# Nanobody variants against a DUF1877 family protein

The target was a DUF1877 family protein from Micromonosporaceae.

Target sequence: MGVLYDYFVAASDDEAASMIEDGPDGELLVLELKGLDPLRLVDVESLLTGVSLNAICERAPFLRVIAALNNDHQLVLSLNDKLRDALARATAEELTAVAAPWAETTGCVQQEDIDALKDLLREFAMLAREARADRAHLYCWVCV

Starting nanobody, numbered sequentially: EVQLVESGGGLVQAGGSLRLSCVASGITNGLFYMAWYRQPPGNERDWVATILISATRYADSVKGRFTVSRDNAKNTLYLQMNSLEPEDTATYYCWDFFKQIWGQGTLVTVSS

Predicted starting complex, target first:
């Protein structure tokens, strides 16, 4: 059984925490992804902003733990608003340009993987724009 | 009460290798969101590496030389350190992001 990662928008940490048992419902803007660990998004922020990986990861903390259940087998993590803002402001050209460097950070550089990451970045950007428009934040629900 | 205990530090020559362990007590499972930090003598604590579930990320100064791994059956986080340099001399700490606790640290000294 693989790990589930559901990325979603919520207005507050309390709303995001309420998703802990069953994950975000279908009425929220949700990206359901197997295998895309939110720690990998630190590279997206770095690539879009030019801020070094060290600077981002020394900043407290890139991912905040909002809720946990079942001995950490279910988590709600808050994504940093700087990532949300970077994604929301990115142009289509910028999103396309970071896909290949981002693929290299994962060790998978097949063309099909790069094309899939371009699509994923556009979806993340849509999610980030919605979060920003609603004065909301990005979160990730994890089920191990 | 949850505690983290680091071990495996010691004196090693430049170019050598060392494996640090961070054993968690009182945790039945998890170690899904952890980091290693280090504090060089007379300096502030610096980030070394982070592991979340399926991903790891490393500080530029250690990338390619250090590897983090996790053994949930033993409640242990590891830091494999290869090609050690004198600049790696520090007290190494593990950090649990969920419990927000530090270990007590293990000293690594790399001699030239």
């Amino acid at each position: 059984m693989g790990v589930l990662y559901d990325y979603f928008v919520a207005a507050s940490d309390d709303e995001a925490a309420s998703m802990i048992e069953d994950g975000p419902d279908g009425e929220l803007l949700v990206l359901e992804l197997k295998g895309l660990d939110p720690l990998r998004l630190v590279d997206v922020e770095s690539l879009l902003t030019g801020v070094s990986l060290n600077a981002i990861c020394e900043r407290a903390p890139f991912l905040r733990v909002i809720a946990a259940l079942n001995n950490d087998h279910q988590l709600v993590l808050s994504l940093n608003d700087k990532l949300r803002d970077a994604l929301a402001r990115a142009t289509a050209e910028e999103l396309t340009a970071v896909a290949a460097p981002w693929a290299e950070t994962t060790g998978c550089v097949q063309q099909e993987d790069i094309d899939a990451l371009k699509d994923l970045l556009r979806e993340f950007a849509m999610l980030a724009r919605e979060a920003r428009a609603d004065r909301a934040h990005l979160y990730c629900w994890v089920c191990v | 009460e949850v505690q983290l205990v680091e071990s495996g530090g010691g004196l090693v020559q430049a170019g050598g290798s060392l494996r640090l362990s961070c054993v968690a007590s009182g945790i039945t499972n998890g170690l899904f969101y952890m980091a290693w930090y280090r504090q060089p003598p007379g300096n502030e604590r610096d980030w070394v590496a982070t592991i979340l579930i399926s991903a790891t990320r490393y500080a530029d100064s250690v990338k390619g030389r250090f590897t983090v791994s996790r053994d949930n059956a033993k409640n242990t986080l590891y830091l494999q350190m290869n090609s050690l340099e004198p600049e790696d001399t520090a007290t190494y700490y593990c950090w649990d992001f969920f419990k927000q606790i530090w270990g007590q640290g293990t000293l690594v000294t790399v001699s030239s």

All structures and binding changes described here were predicted by computation rather than measured.

## CDR2 and the surface around target D37

The first variant, L52N, replaced a CDR2 leucine that packed against target D37, P38, L39 and L77. This form was predicted to grip the target less tightly than the parent sequence, meaning the best design so far. Asparagine hydrogen-bonded to target D37 but lost P38 and L77, suggesting that a polar bond could not replace nonpolar packing here.

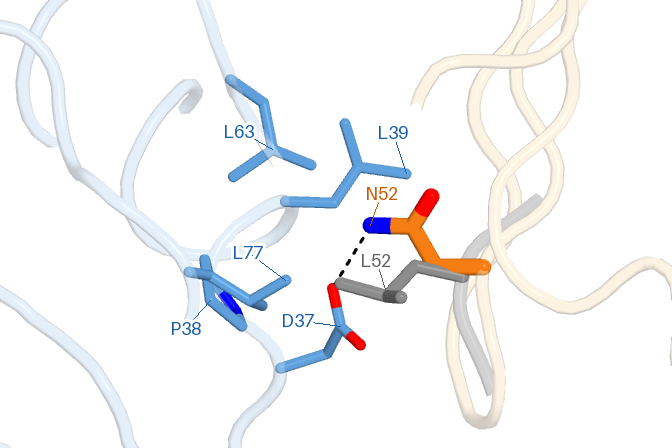
L52N among target D37, P38, L39 and L77, with the old side chain gray, the new one orange and target residues blue. Only one of the repeated predictions is pictured each time, with dashes for its possible hydrogen bonds; the text follows the consensus of the predictions, so the two can differ.

I53K changed the neighboring isoleucine, which rested on target V3 and V142. Taken alone, it was predicted to bind far less tightly than the parent sequence. Lysine kept only V3, and binder S54 and A55 lost their backbone hydrogen bonds to target D37. A charge probably suited this nonpolar patch poorly.

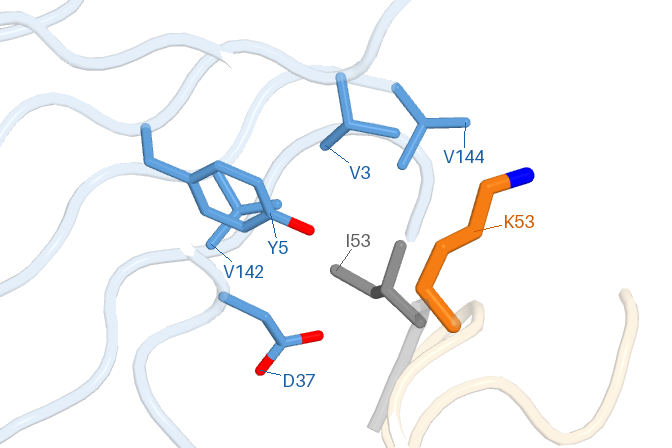
I53K near target V3, Y5 and V142.

L52V shortened the leucine lying against target D37, P38, L39 and L77. Computationally, this binder compared very unfavorably with the parent sequence. Valine touched only target L39 and L63, so the site apparently required leucine's reach and shape as well as its nonpolar character.

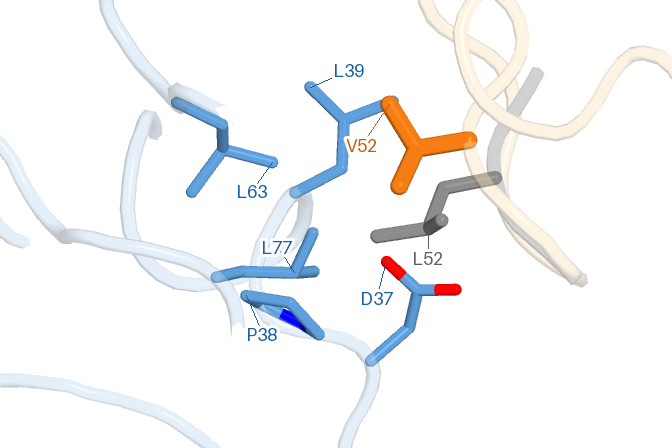
L52V with target P38, L39, L63 and L77.

## The loops along target L39, L63 and V65

Y33W/F98L altered two aromatic residues. In CDR1, Y33 packed on target L63 and V65 and hydrogen-bonded to the L63 backbone; in CDR3, F98 touched target V65, A68 and D72. According to the prediction, the variant bound worse than the parent sequence. W33 gained target L77 but lacked the hydrogen bond, while L98 exchanged target A68 for L75. The missing bond may have mattered, although the mutations could not be judged separately.

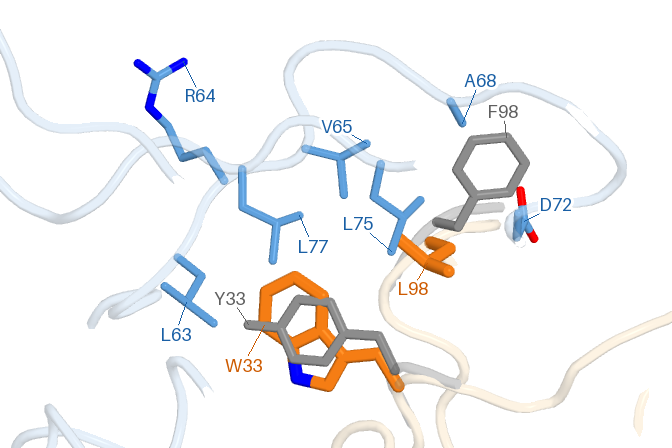
Y33W/F98L beside target L63, V65, D72, L75 and L77.

N29S/R57K changed a CDR1 asparagine that grazed target N71 and a CDR2 arginine that packed on target L39, R40 and V42 and formed a salt bridge with D43. This form was predicted to grip more tightly and became the parent sequence. S29 lay at the edge of target D72, while K57 kept the salt bridge without the close approach to positively charged target R40. Neither mutation could be credited alone.

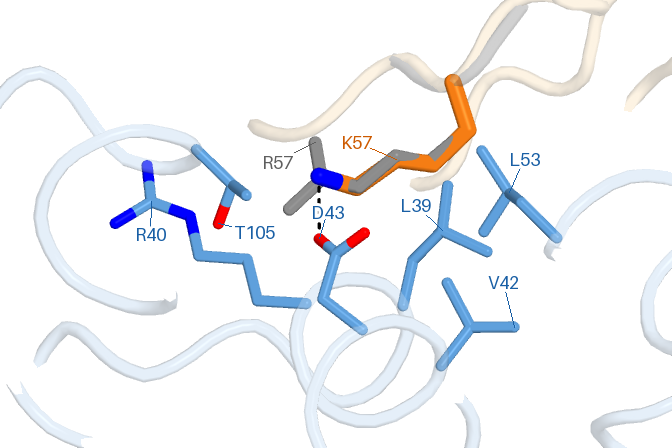
R57K near target L39, R40, V42 and D43.

S54Y replaced a CDR2 serine that hydrogen-bonded to target D37 through both side chain and backbone. On its own, it was predicted to bind far less tightly than the parent sequence. Tyrosine packed on target V3, but the bonds to D37 vanished, as did the one from binder A55. The ring was probably too bulky for this closely fitted turn.

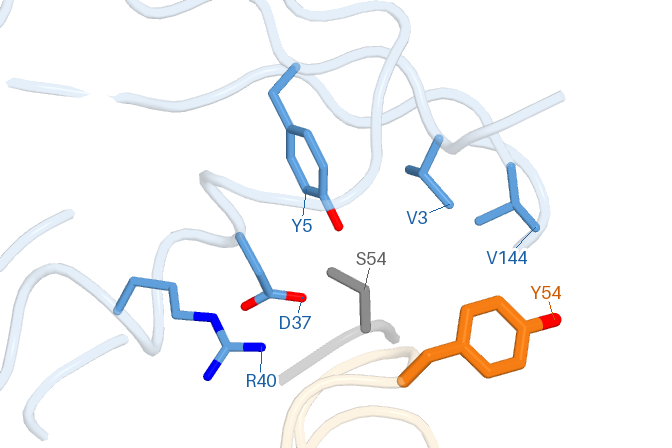
S54Y with target V3, Y5 and D37.

Y33F removed the hydroxyl from the tyrosine that packed on target L63 and V65 and bonded to the L63 backbone. Computationally, this binder bound unfavorably compared with the parent sequence. The ring retained both packing partners but lost the hydrogen bond, implying that the hydroxyl contributed something packing could not supply.

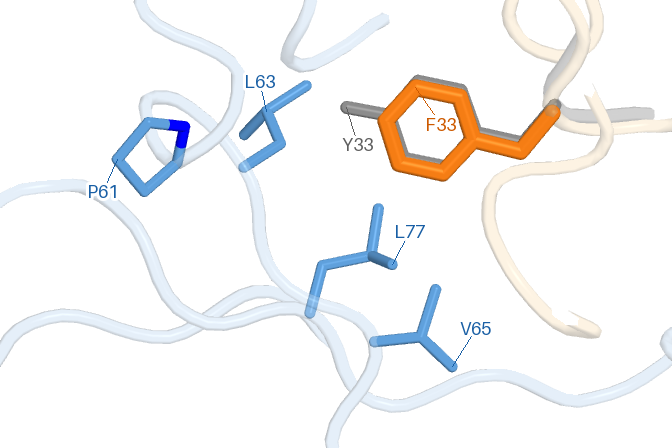
Y33F against target L63 and V65.

## CDR3 and CDR1 beside target D72

F98T exchanged the phenylalanine then touching target A68 and D72 for a small polar residue. According to the prediction, the variant bound better, and it became the parent sequence. Threonine touched only target D72, binder Y33 gained target L77, and binder D96 came near the like-charged D72. These contacts did not clearly explain the gain, though a smaller, polar group may have sat more comfortably beside the aspartate.

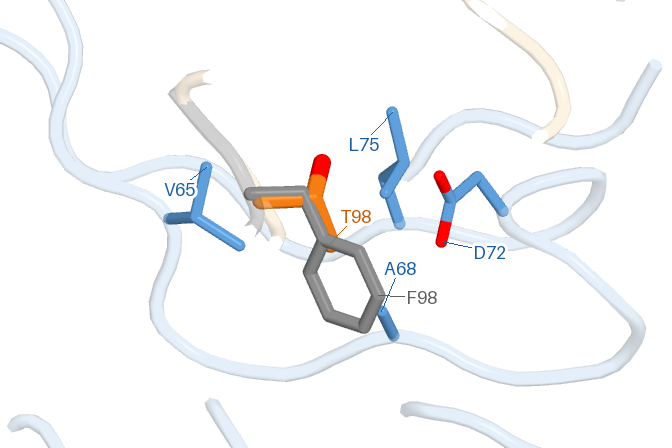
F98T near target V65, A68 and D72.

T98S removed a methyl group from the threonine resting on target D72. This form was predicted to grip about as tightly as the parent sequence, which was retained. Serine touched target V65 and hydrogen-bonded to D72, while binder S29 lost its own bond to that residue. Either small hydroxyl side chain seemed acceptable.

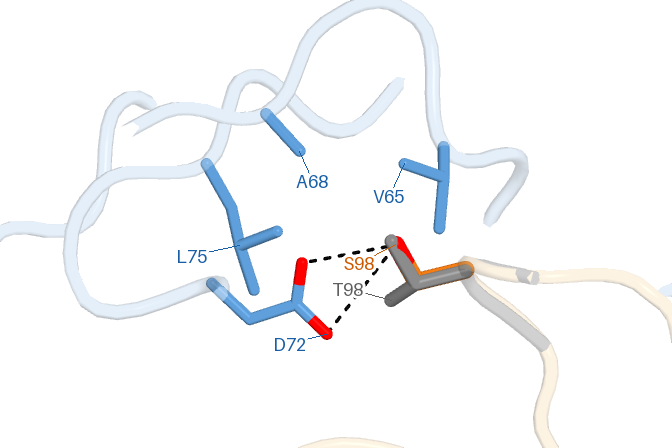
T98S beside target V65 and D72.

F32Y added a hydroxyl to the CDR1 ring that packed on target D72, H73 and V144. Taken alone, it was predicted to bind far less tightly than the parent sequence. The pose shifted: tyrosine bonded to target D72 and touched V65 and L75, leaving H73 and V144. Binder S29, G30 and Y33 lost their previous hydrogen bonds. The original site apparently could not accommodate the hydroxyl.

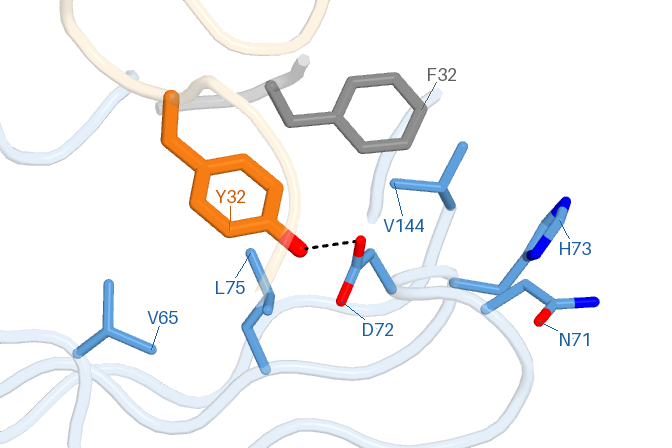
F32Y among target V65, D72, H73, L75 and V144.

## CDR2 and the CDR1 rim

I51W/L52R replaced I51, which only brushed target L39, and L52, which packed on target D37, P38, L39 and L77. Computationally, this binder compared very unfavorably with the parent sequence. It adopted a different pose, with W51 making no stable contact and R52 touching target D37 and L39 close to R40. Charge repulsion and added bulk may both have contributed.

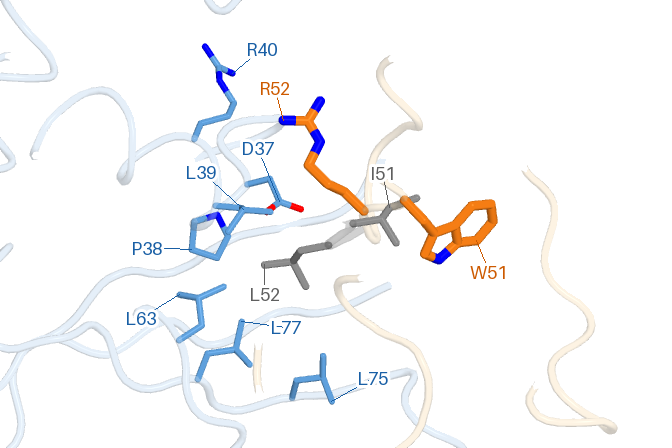
I51W/L52R near target D37, L39 and R40.

G30D/L52R combined the same leucine replacement with a change to G30, whose backbone hydrogen-bonded to that of target N71. According to the prediction, the variant bound far worse than the parent sequence. No reliable pose emerged, so contacts could not explain the result, although both variants containing R52 had now fared badly.

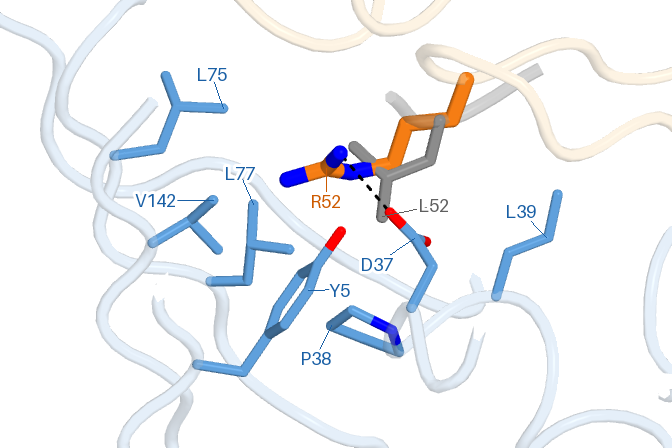
L52R with target D37, P38, L39 and L77.

T28H replaced a CDR1 threonine hydrogen-bonded to target N71. This form was predicted to grip about as tightly as the parent sequence and was not adopted. Histidine made only glancing contact with N71, suggesting that this peripheral bond contributed little.

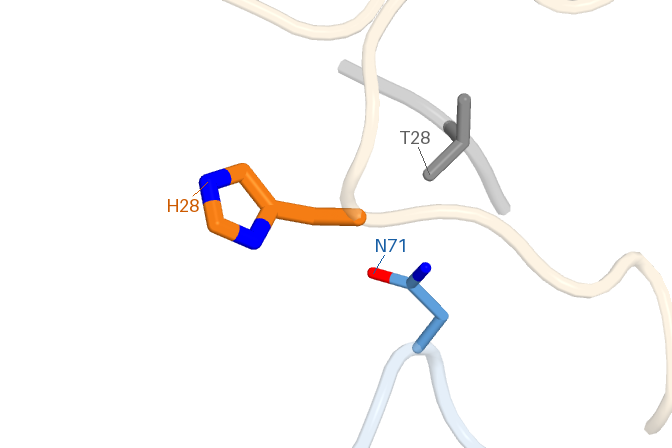
T28H beside target N71.

## The target's nonpolar patches and their edges

Y33M/S54D changed Y33, which packed on target L63, V65 and L77 and bonded to the L63 backbone, and S54, which then bonded to target Y5 and D37. The pair was predicted to bind less tightly than the parent sequence. D54 kept both bonds, while M33 added target L75 but lost the backbone bond. That loss echoed Y33F, although placing a negative charge near target D37 may also have been costly.

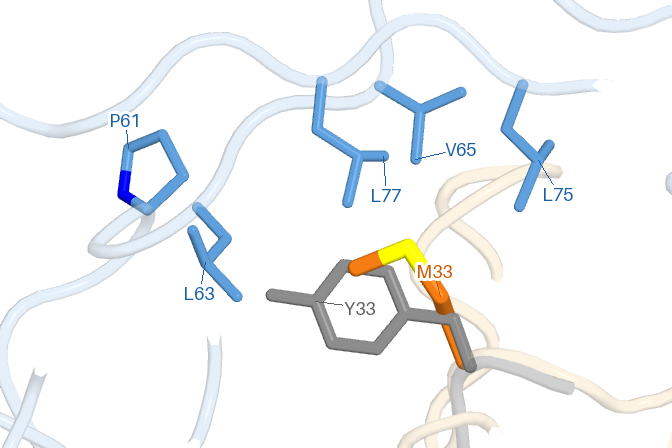
Y33M against target L63, V65, L75 and L77.

I53G/T98L removed the side chain packed on target V3, Y5 and V142 and enlarged the one touching target D72. Computationally, this binder bound unfavorably compared with the parent sequence. G53 made no lasting contact, L98 added target V65 and L75, and binder F32 lost target D72 and H73. Either the vacated patch or the extra bulk could have been responsible.

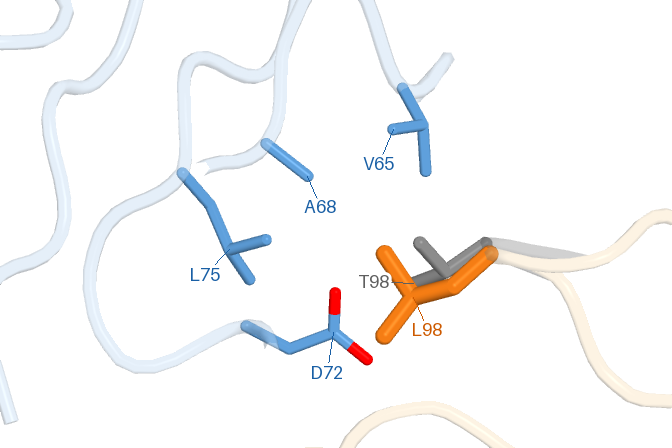
T98L with target V65, D72 and L75.

K57R restored arginine in place of the lysine that packed on target L39 and V42 and paired with D43. According to the prediction, binding was essentially unchanged, so the parent sequence stood. Arginine kept the salt bridge and again approached target R40. Either positive residue seemed to serve, which argued against attributing the earlier N29S/R57K gain to lysine alone.

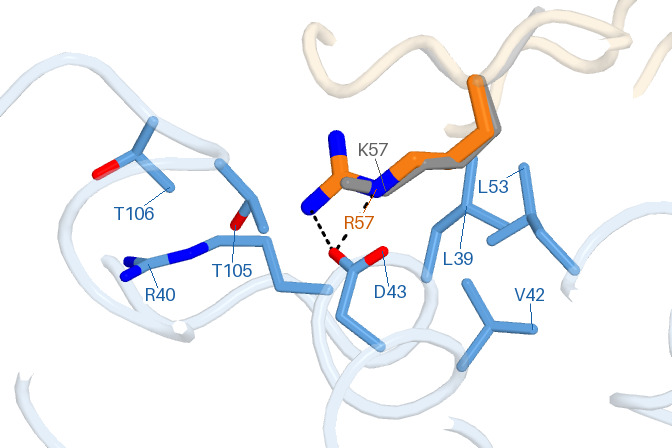
K57R near target L39, R40, V42 and D43.

T28D/S29V replaced residues hydrogen-bonded to target N71 and D72, respectively. This form was predicted to grip about as tightly as the parent sequence and was not carried forward. D28 touched target N71 and bonded to it through the backbone, V29 made no consistent contact, and binder G30 lost its bond to N71. This rim appeared tolerant of rearrangement.

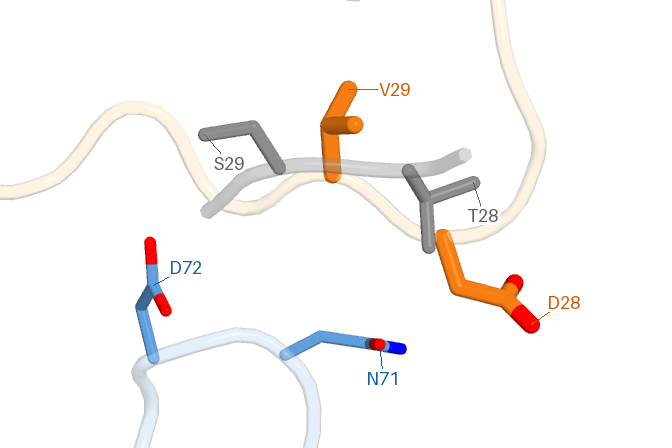
T28D/S29V beside target N71 and D72.

## What the target wanted from a binder

The best design carried N29S/R57K/F98T. It had a confidently modelled interface and was predicted to bind far better than the starting nanobody.

Final sequence: EVQLVESGGGLVQAGGSLRLSCVASGITSGLFYMAWYRQPPGNERDWVATILISATKYADSVKGRFTVSRDNAKNTLYLQMNSLEPEDTATYYCWDFTKQIWGQGTLVTVSS

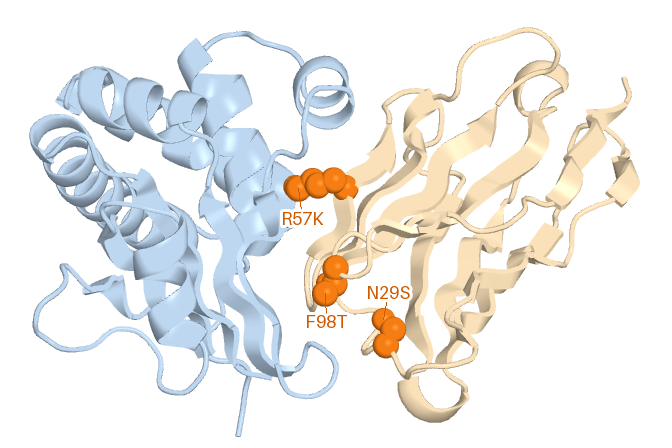
The final complex, with the target pale blue, the binder pale orange and side chains differing from the start as orange spheres.

The predictions favored an interface carried by binder positions 32, 33 and 52 to 54. Phenylalanine suited position 32, against target H73 and V144, whereas position 33 favored tyrosine, which combined packing with a bond to the target L63 backbone. Leucine at 52 covered target P38, L39 and L77, and isoleucine at 53 covered target V3 and V142. A small serine at 54 preserved the hydrogen bonding around target D37.

Around this core, the predictions favored threonine or serine at binder position 98, beside target D72, and accepted lysine or arginine at 57, opposite target D43. Binder positions 28 and 29 were more forgiving. The changes to avoid were shorter or polar residues at 52, a positive charge at 53, a large ring at 54, adding a hydroxyl at 32 and removing the one at 33.